# Fitting a minibinder to NirD

The binder covers a surface of strands and loops on NirD, the small subunit of nitrite reductase from Streptomycetaceae, where hydrophobic side chains lie beside positively charged arginine and lysine.

Target sequence: MTVTTVENAPTATPTATPTAAPGRAAGPVHAPVEVRVGDGWAAVCGLADLVPGRGVAALLPDGRQIAVFRDRSGRTYAISNRDPFTGAQVLSRGLLGSAQGRTFVASPLLKQRFELATGRCLDDEEVSVPTYEVRVR

Starting binder, 80 residues: NREERLEFYKKAEFLAVDEGPNFIEFLLLSDGKYYAARTEFYYEEEAYLEEKEEYEEIYVYDEIVEILPSQIKGSYKPIR

All structures and outcomes here are computed predictions, untested at the bench. Each mutant carries substitutions in the binder and is compared with the current lead, the best design up to that point.

## 1. Val17Ala

Problem: What does Val17Ala, in the first strand, do?

Solution: Predicted binding is about the same, and the starting design remains the current lead. Valine rests against target Arg93, whereas alanine hardly reaches it. The pose shifts and binder Thr39 loses its hydrogen bond to target Lys111, at no evident net cost.

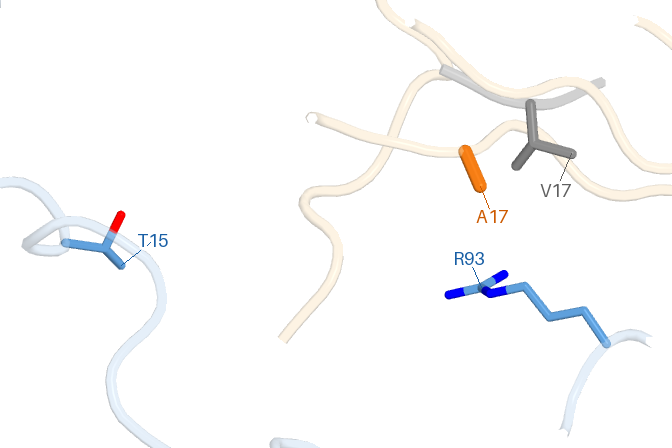
Val17Ala near target Thr15 and Arg93, with the old side chain gray, the new one orange and target residues blue. Each close-up shows one of several predicted models, with close polar atoms joined by dashes; some don't hold up in repeat predictions, and the text doesn't count them.

## 2. Glu19Asp

Problem: How does Glu19Asp, in the same strand, fare?

Solution: It is predicted to impair binding severely and is dropped. Glu19 forms a salt bridge with target Arg93, while the mutant cannot be placed reliably. Aspartate keeps the charge but is one carbon shorter, so reach may matter.

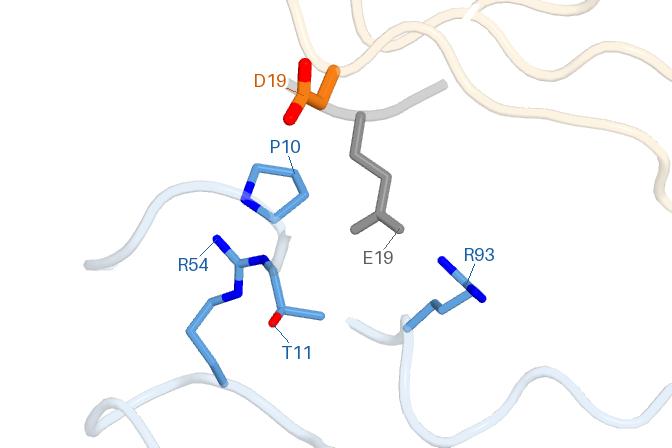
Glu19Asp with target Arg54 and Arg93.

## 3. Tyr59Phe and Arg80Leu

Problem: What follows from Tyr59Phe in the fourth strand plus Arg80Leu at the C-terminus?

Solution: The pair is predicted to improve binding greatly and becomes the current lead. Arg80 has no stable contact, but in a shifted pose Leu80 nestles against target Val6, Ala57 and Gln65. Neither ring at 59 engages the target consistently. Leucine plausibly suits this largely nonpolar patch, though neither substitution is tested alone.

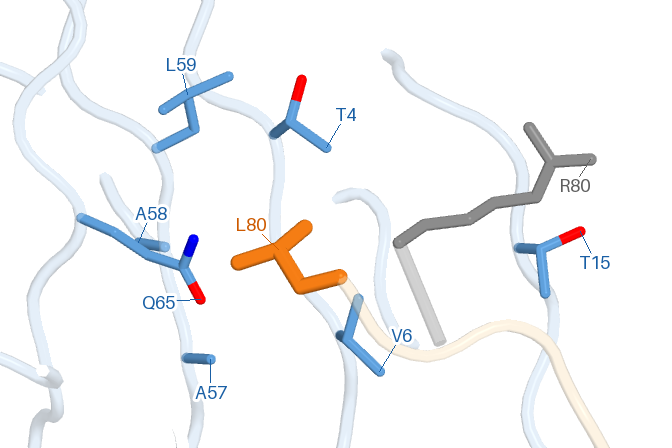
Arg80Leu with target Val6, Ala57 and Gln65.

## 4. Glu19Asp and Phe41Tyr

Problem: What happens when Glu19Asp accompanies Phe41Tyr in the third strand?

Solution: Binding is predicted to be strongly impaired, so the current lead stays. There, Glu19 pairs with target Arg93 and Phe41 touches target Leu95; the mutant has no dependable pose. Glu19Asp is damaging alone, leaving the added hydroxyl's effect unknown.

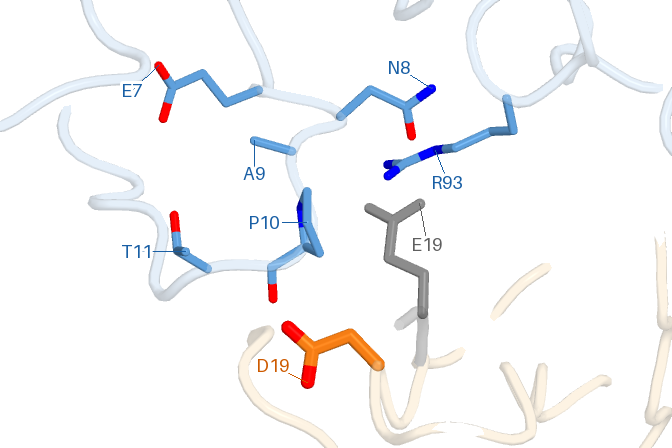
Glu19Asp with target Glu7, Asn8 and Arg93.

## 5. Tyr9Val

Problem: How does Tyr9Val, in the first helix, compare?

Solution: It is predicted to impair binding sharply and is discarded. Tyrosine spans target Thr86, Leu109 and Leu110, while valine reaches only the leucines. The binder shifts, separating its Arg5 from target Leu110 and its Leu6 from target Phe85. A large ring probably helps seat this helix.

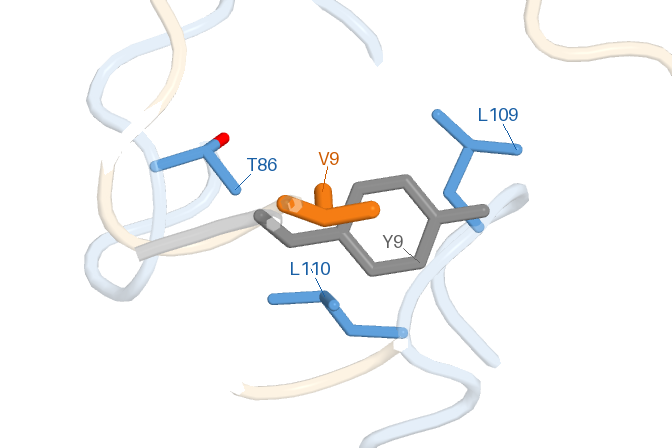
Tyr9Val with target Thr86, Leu109 and Leu110.

## 6. Glu19Ile and Tyr48Ala

Problem: What comes of Glu19Ile together with Tyr48Ala in the second helix?

Solution: This mutant is predicted to impair binding and is not kept. Ile19 lies against target Arg93 but cannot form the salt bridge, and position 48 has no lasting contact before or after. The missing charge is a likely, though unisolated, cause.

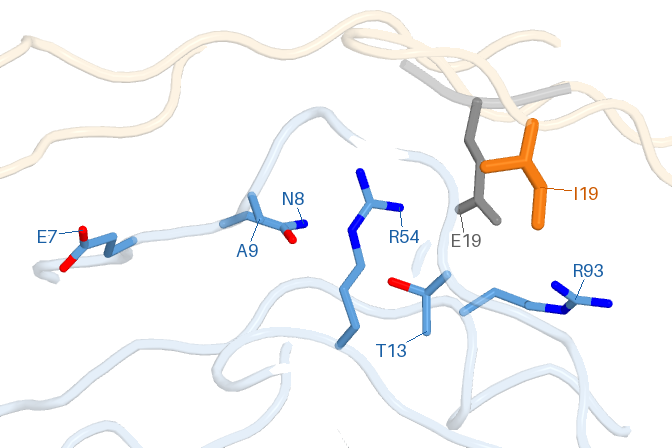
Glu19Ile with target Arg54 and Arg93.

## 7. Arg2Ser and Leu80Gln

Problem: What do Arg2Ser and Leu80Gln, at opposite ends of the chain, do?

Solution: Together they are predicted to impair binding heavily, and both are dropped. Arg2 hydrogen-bonds to the backbone of target Leu110, and Leu80 meets target Val6, Ala57 and Gln65. The mutant's placement is uncertain; serine's short reach, glutamine's polarity or both could be responsible.

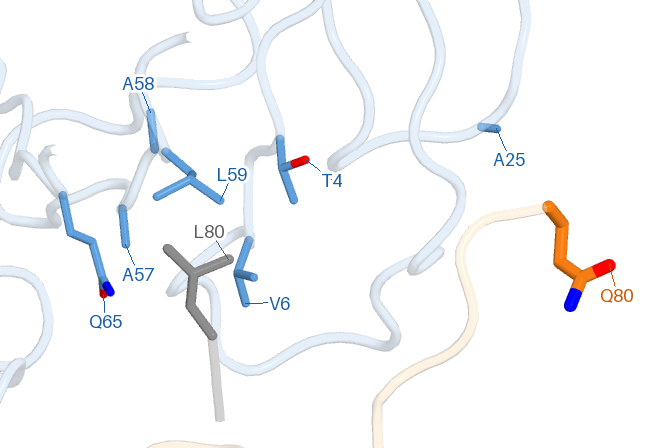
Leu80Gln with target Val6, Ala57 and Gln65.

## 8. Glu19Asp and Phe59Tyr

Problem: How does Glu19Asp fare alongside the reversal Phe59Tyr?

Solution: Predicted binding is greatly impaired, and the current lead stands. No trustworthy pose emerges. Phe59 has no regular target contact to lose, so suspicion falls on disrupting the bridge from Glu19 to target Arg93.

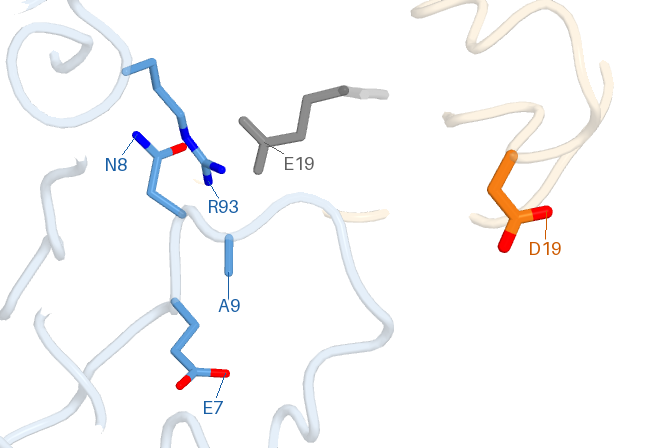
Glu19Asp with target Asn8, Ala9 and Arg93.

## 9. Glu54Asp

Problem: What is the effect of Glu54Asp, in the loop before the fourth strand?

Solution: It is predicted to improve binding and is carried forward. Glu54 only grazes target Ala99 and Ser98, and Asp54 has no stable partner, so local contacts do not explain the gain. As the pose shifts, binder Tyr48 meets target Leu96 and binder Arg5 leaves target Leu110.

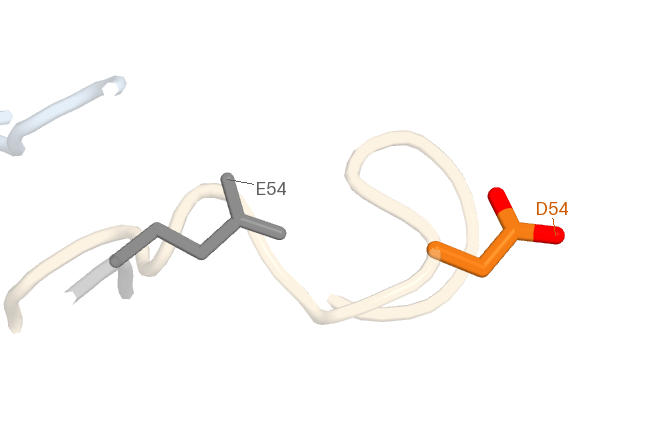
Glu54Asp, with no target residue near enough to draw.

## 10. Glu19Asp and Tyr48Glu

Problem: What results from combining Glu19Asp with Tyr48Glu?

Solution: The combination is predicted to impair binding severely and is set aside. In the current lead, Glu19 bridges target Arg54 and Arg93, and Tyr48 lies on target Arg72, Leu96 and Gly97. Like every Asp19 mutant so far, this one lacks a reliable pose, so Glu48 cannot be judged separately.

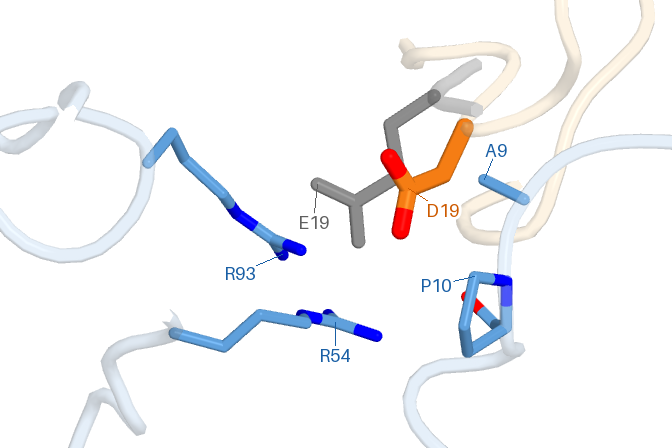
Glu19Asp with target Pro10, Arg54 and Arg93.

## 11. Glu57Pro and Ile79Leu

Problem: How do the loop substitutions Glu57Pro and Ile79Leu perform?

Solution: They are predicted to improve binding, and both enter the current lead. Glu57 has no settled contact, whereas Pro57 sits against target Leu95 and Phe104. Position 79 keeps its backbone hydrogen bond to target Arg93. The shifted pose adds hydrogen bonds from binder Thr39, Tyr43 and Ala47 to target Pro108, Leu96 and Arg72, respectively, though Glu19 loses target Arg54. Rigid, nonpolar proline may suit its hydrophobic neighbours, but the credit belongs to the pair.

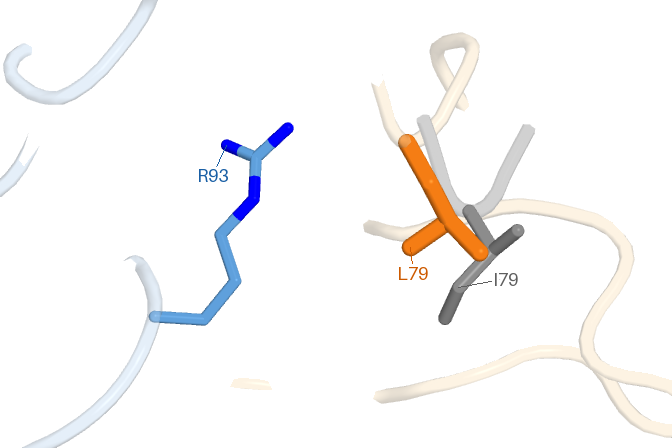
Ile79Leu with target Arg93.

## 12. Phe26Met and Phe41Val

Problem: What do Phe26Met and Phe41Val, in the second and third strands, do?

Solution: They are predicted to impair binding, and neither is retained. Phe26 covers target Val90, Arg93, Pro108 and Leu109; methionine misses Pro108. Val41 still touches target Leu95. Other contacts come and go, with binder Thr39 losing its bond to the target Pro108 backbone. Broad rings may fit better, though which matters is unresolved.

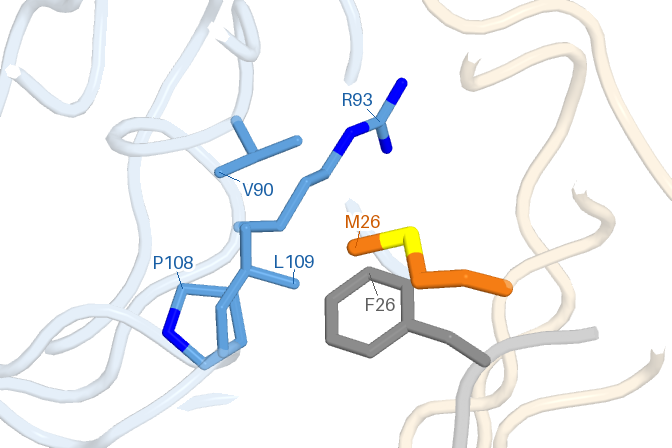
Phe26Met with target Val90, Arg93, Pro108 and Leu109.

## 13. Tyr9Phe

Problem: What happens when Tyr9Phe removes a hydroxyl from the first helix?

Solution: Predicted binding holds level, and Tyr9 stays. Both rings contact target Thr86, Leu109 and Leu110. Read alongside Tyr9Val, this suggests that the ring matters and the hydroxyl is dispensable.

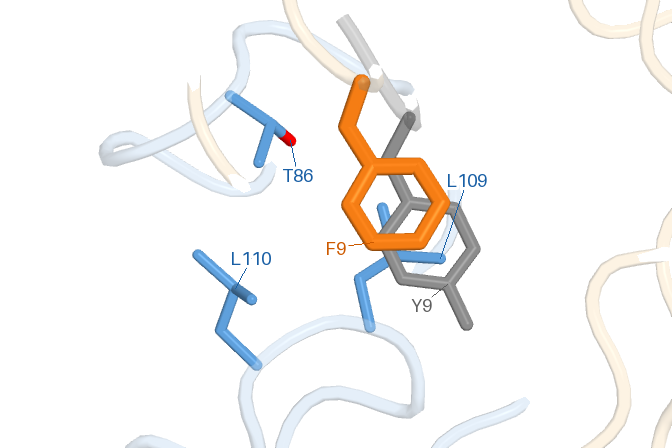
Tyr9Phe with target Thr86, Leu109 and Leu110.

## 14. Tyr55Gln

Problem: How does the loop substitution Tyr55Gln compare?

Solution: Little change in binding is predicted, so Tyr55 remains. Tyrosine leans on target Arg72, Gly97 and Ser98; in a shifted pose, glutamine hydrogen-bonds to Arg72 instead. Both bond backbone to backbone with target Ser98, which may explain the tolerance.

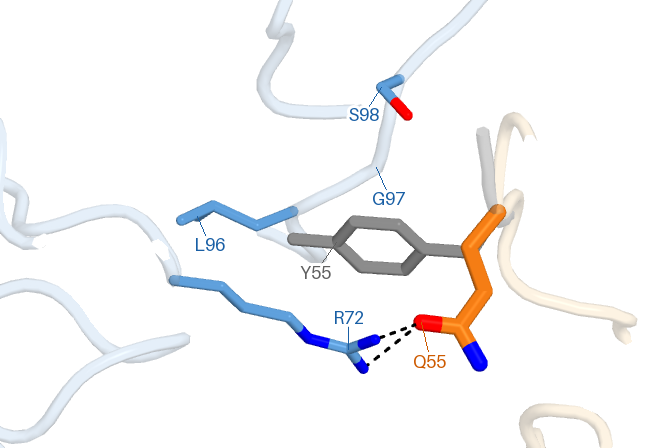
Tyr55Gln with target Arg72, Gly97 and Ser98.

## 15. Glu50Trp

Problem: What does Glu50Trp, in the loop after the second helix, do?

Solution: It is predicted to impair binding greatly and is rejected. Both residues touch target Arg72, and Trp50 adds a backbone hydrogen bond to it. However, the pose shifts, and binder Arg2 loses its hydrogen bond to target Leu110, while binder Lys10 and Ile24 leave target Thr86 and Arg93. The bulkier side chain may gain locally by unseating distant contacts.

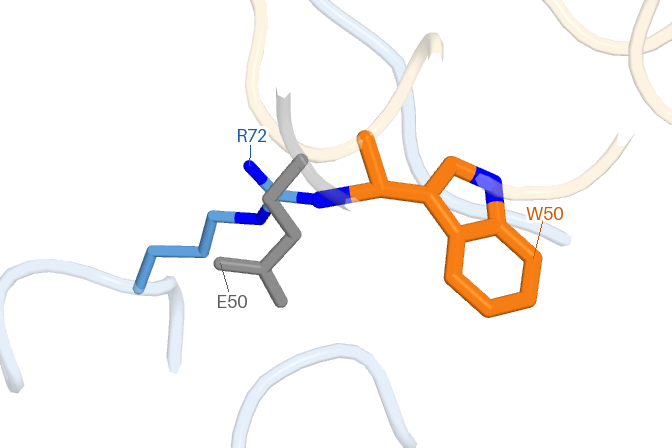
Glu50Trp with target Arg72.

## 16. Asp54Glu

Problem: What is the effect of the reversal Asp54Glu?

Solution: Predicted binding is essentially unchanged, and Asp54 is kept. Aspartate now hydrogen-bonds to target Ser98 and the backbones of Gln100 and Gly101; glutamate keeps only the Gln100 bond. New contacts, including a salt bridge from binder Glu19 to target Arg54, may compensate. Given mutant 9, the preference here seems to depend on context.

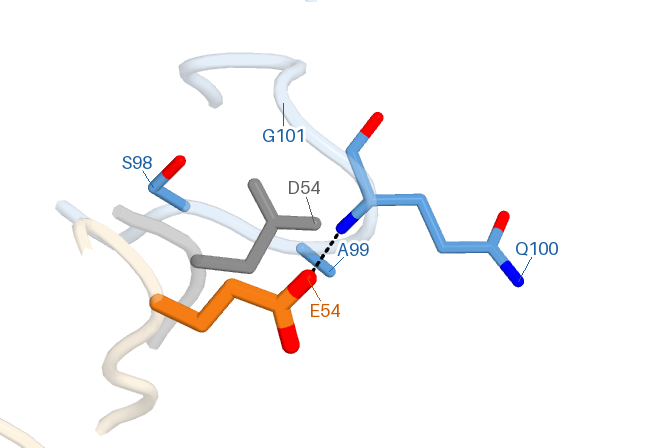
Asp54Glu with target Ser98, Ala99, Gln100 and Gly101.

## 17. Val17Tyr

Problem: How does Val17Tyr, in the first strand, fare?

Solution: Binding is predicted to stay much the same, so Val17 remains. Valine now only brushes target Arg93. Tyrosine settles against it, but binder Leu79 loses its backbone hydrogen bond to that arginine, perhaps an even trade.

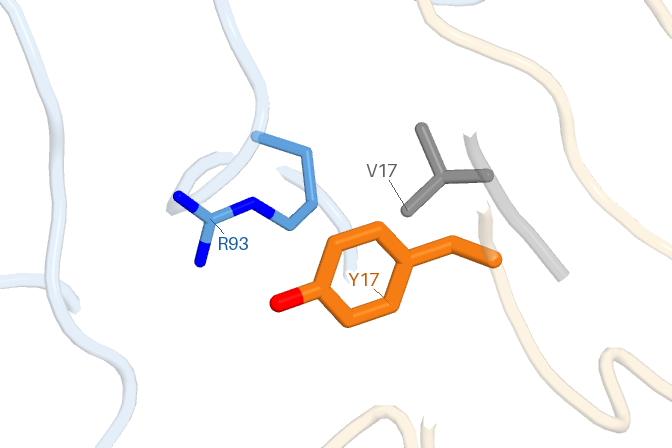
Val17Tyr with target Arg93.

## What NirD wants from a binder

The best design is mutant 11, which carries Glu54Asp, Glu57Pro, Tyr59Phe, Ile79Leu and Arg80Leu and is predicted to bind far better than the start.

Final sequence: NREERLEFYKKAEFLAVDEGPNFIEFLLLSDGKYYAARTEFYYEEEAYLEEKEDYEPIFVYDEIVEILPSQIKGSYKPLL

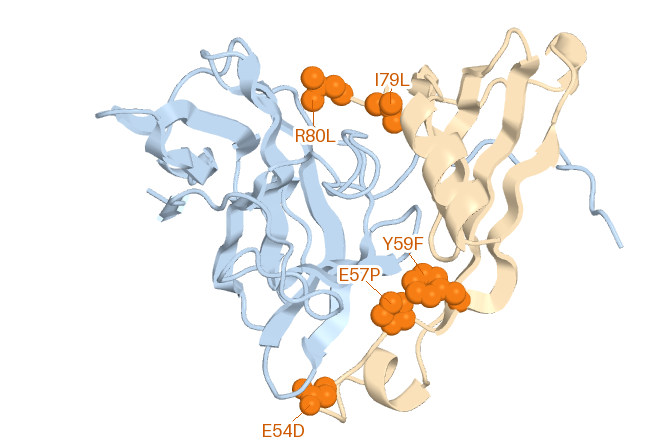
The final complex, with the target pale blue, the binder pale orange and side chains that differ from the start as orange spheres.

The predictions favor glutamate at binder position 19, facing target Arg93, and an aromatic ring at 9, over target Thr86, Leu109 and Leu110. On the weaker evidence of paired substitutions, they also favor phenylalanines at 26 and 41 on the target's hydrophobic surface, proline at 57 beside target Leu95 and Phe104, and leucine at 80 near target Ala57.

Binder positions 17 and 55 tolerate the alternatives tried, and 54 accepts either acid in the final setting. The predictions argue against aspartate at 19, valine at 9 and tryptophan at 50. Even a substitution that preserves charge or adds a hydrogen bond has to be judged by how the whole binder sits.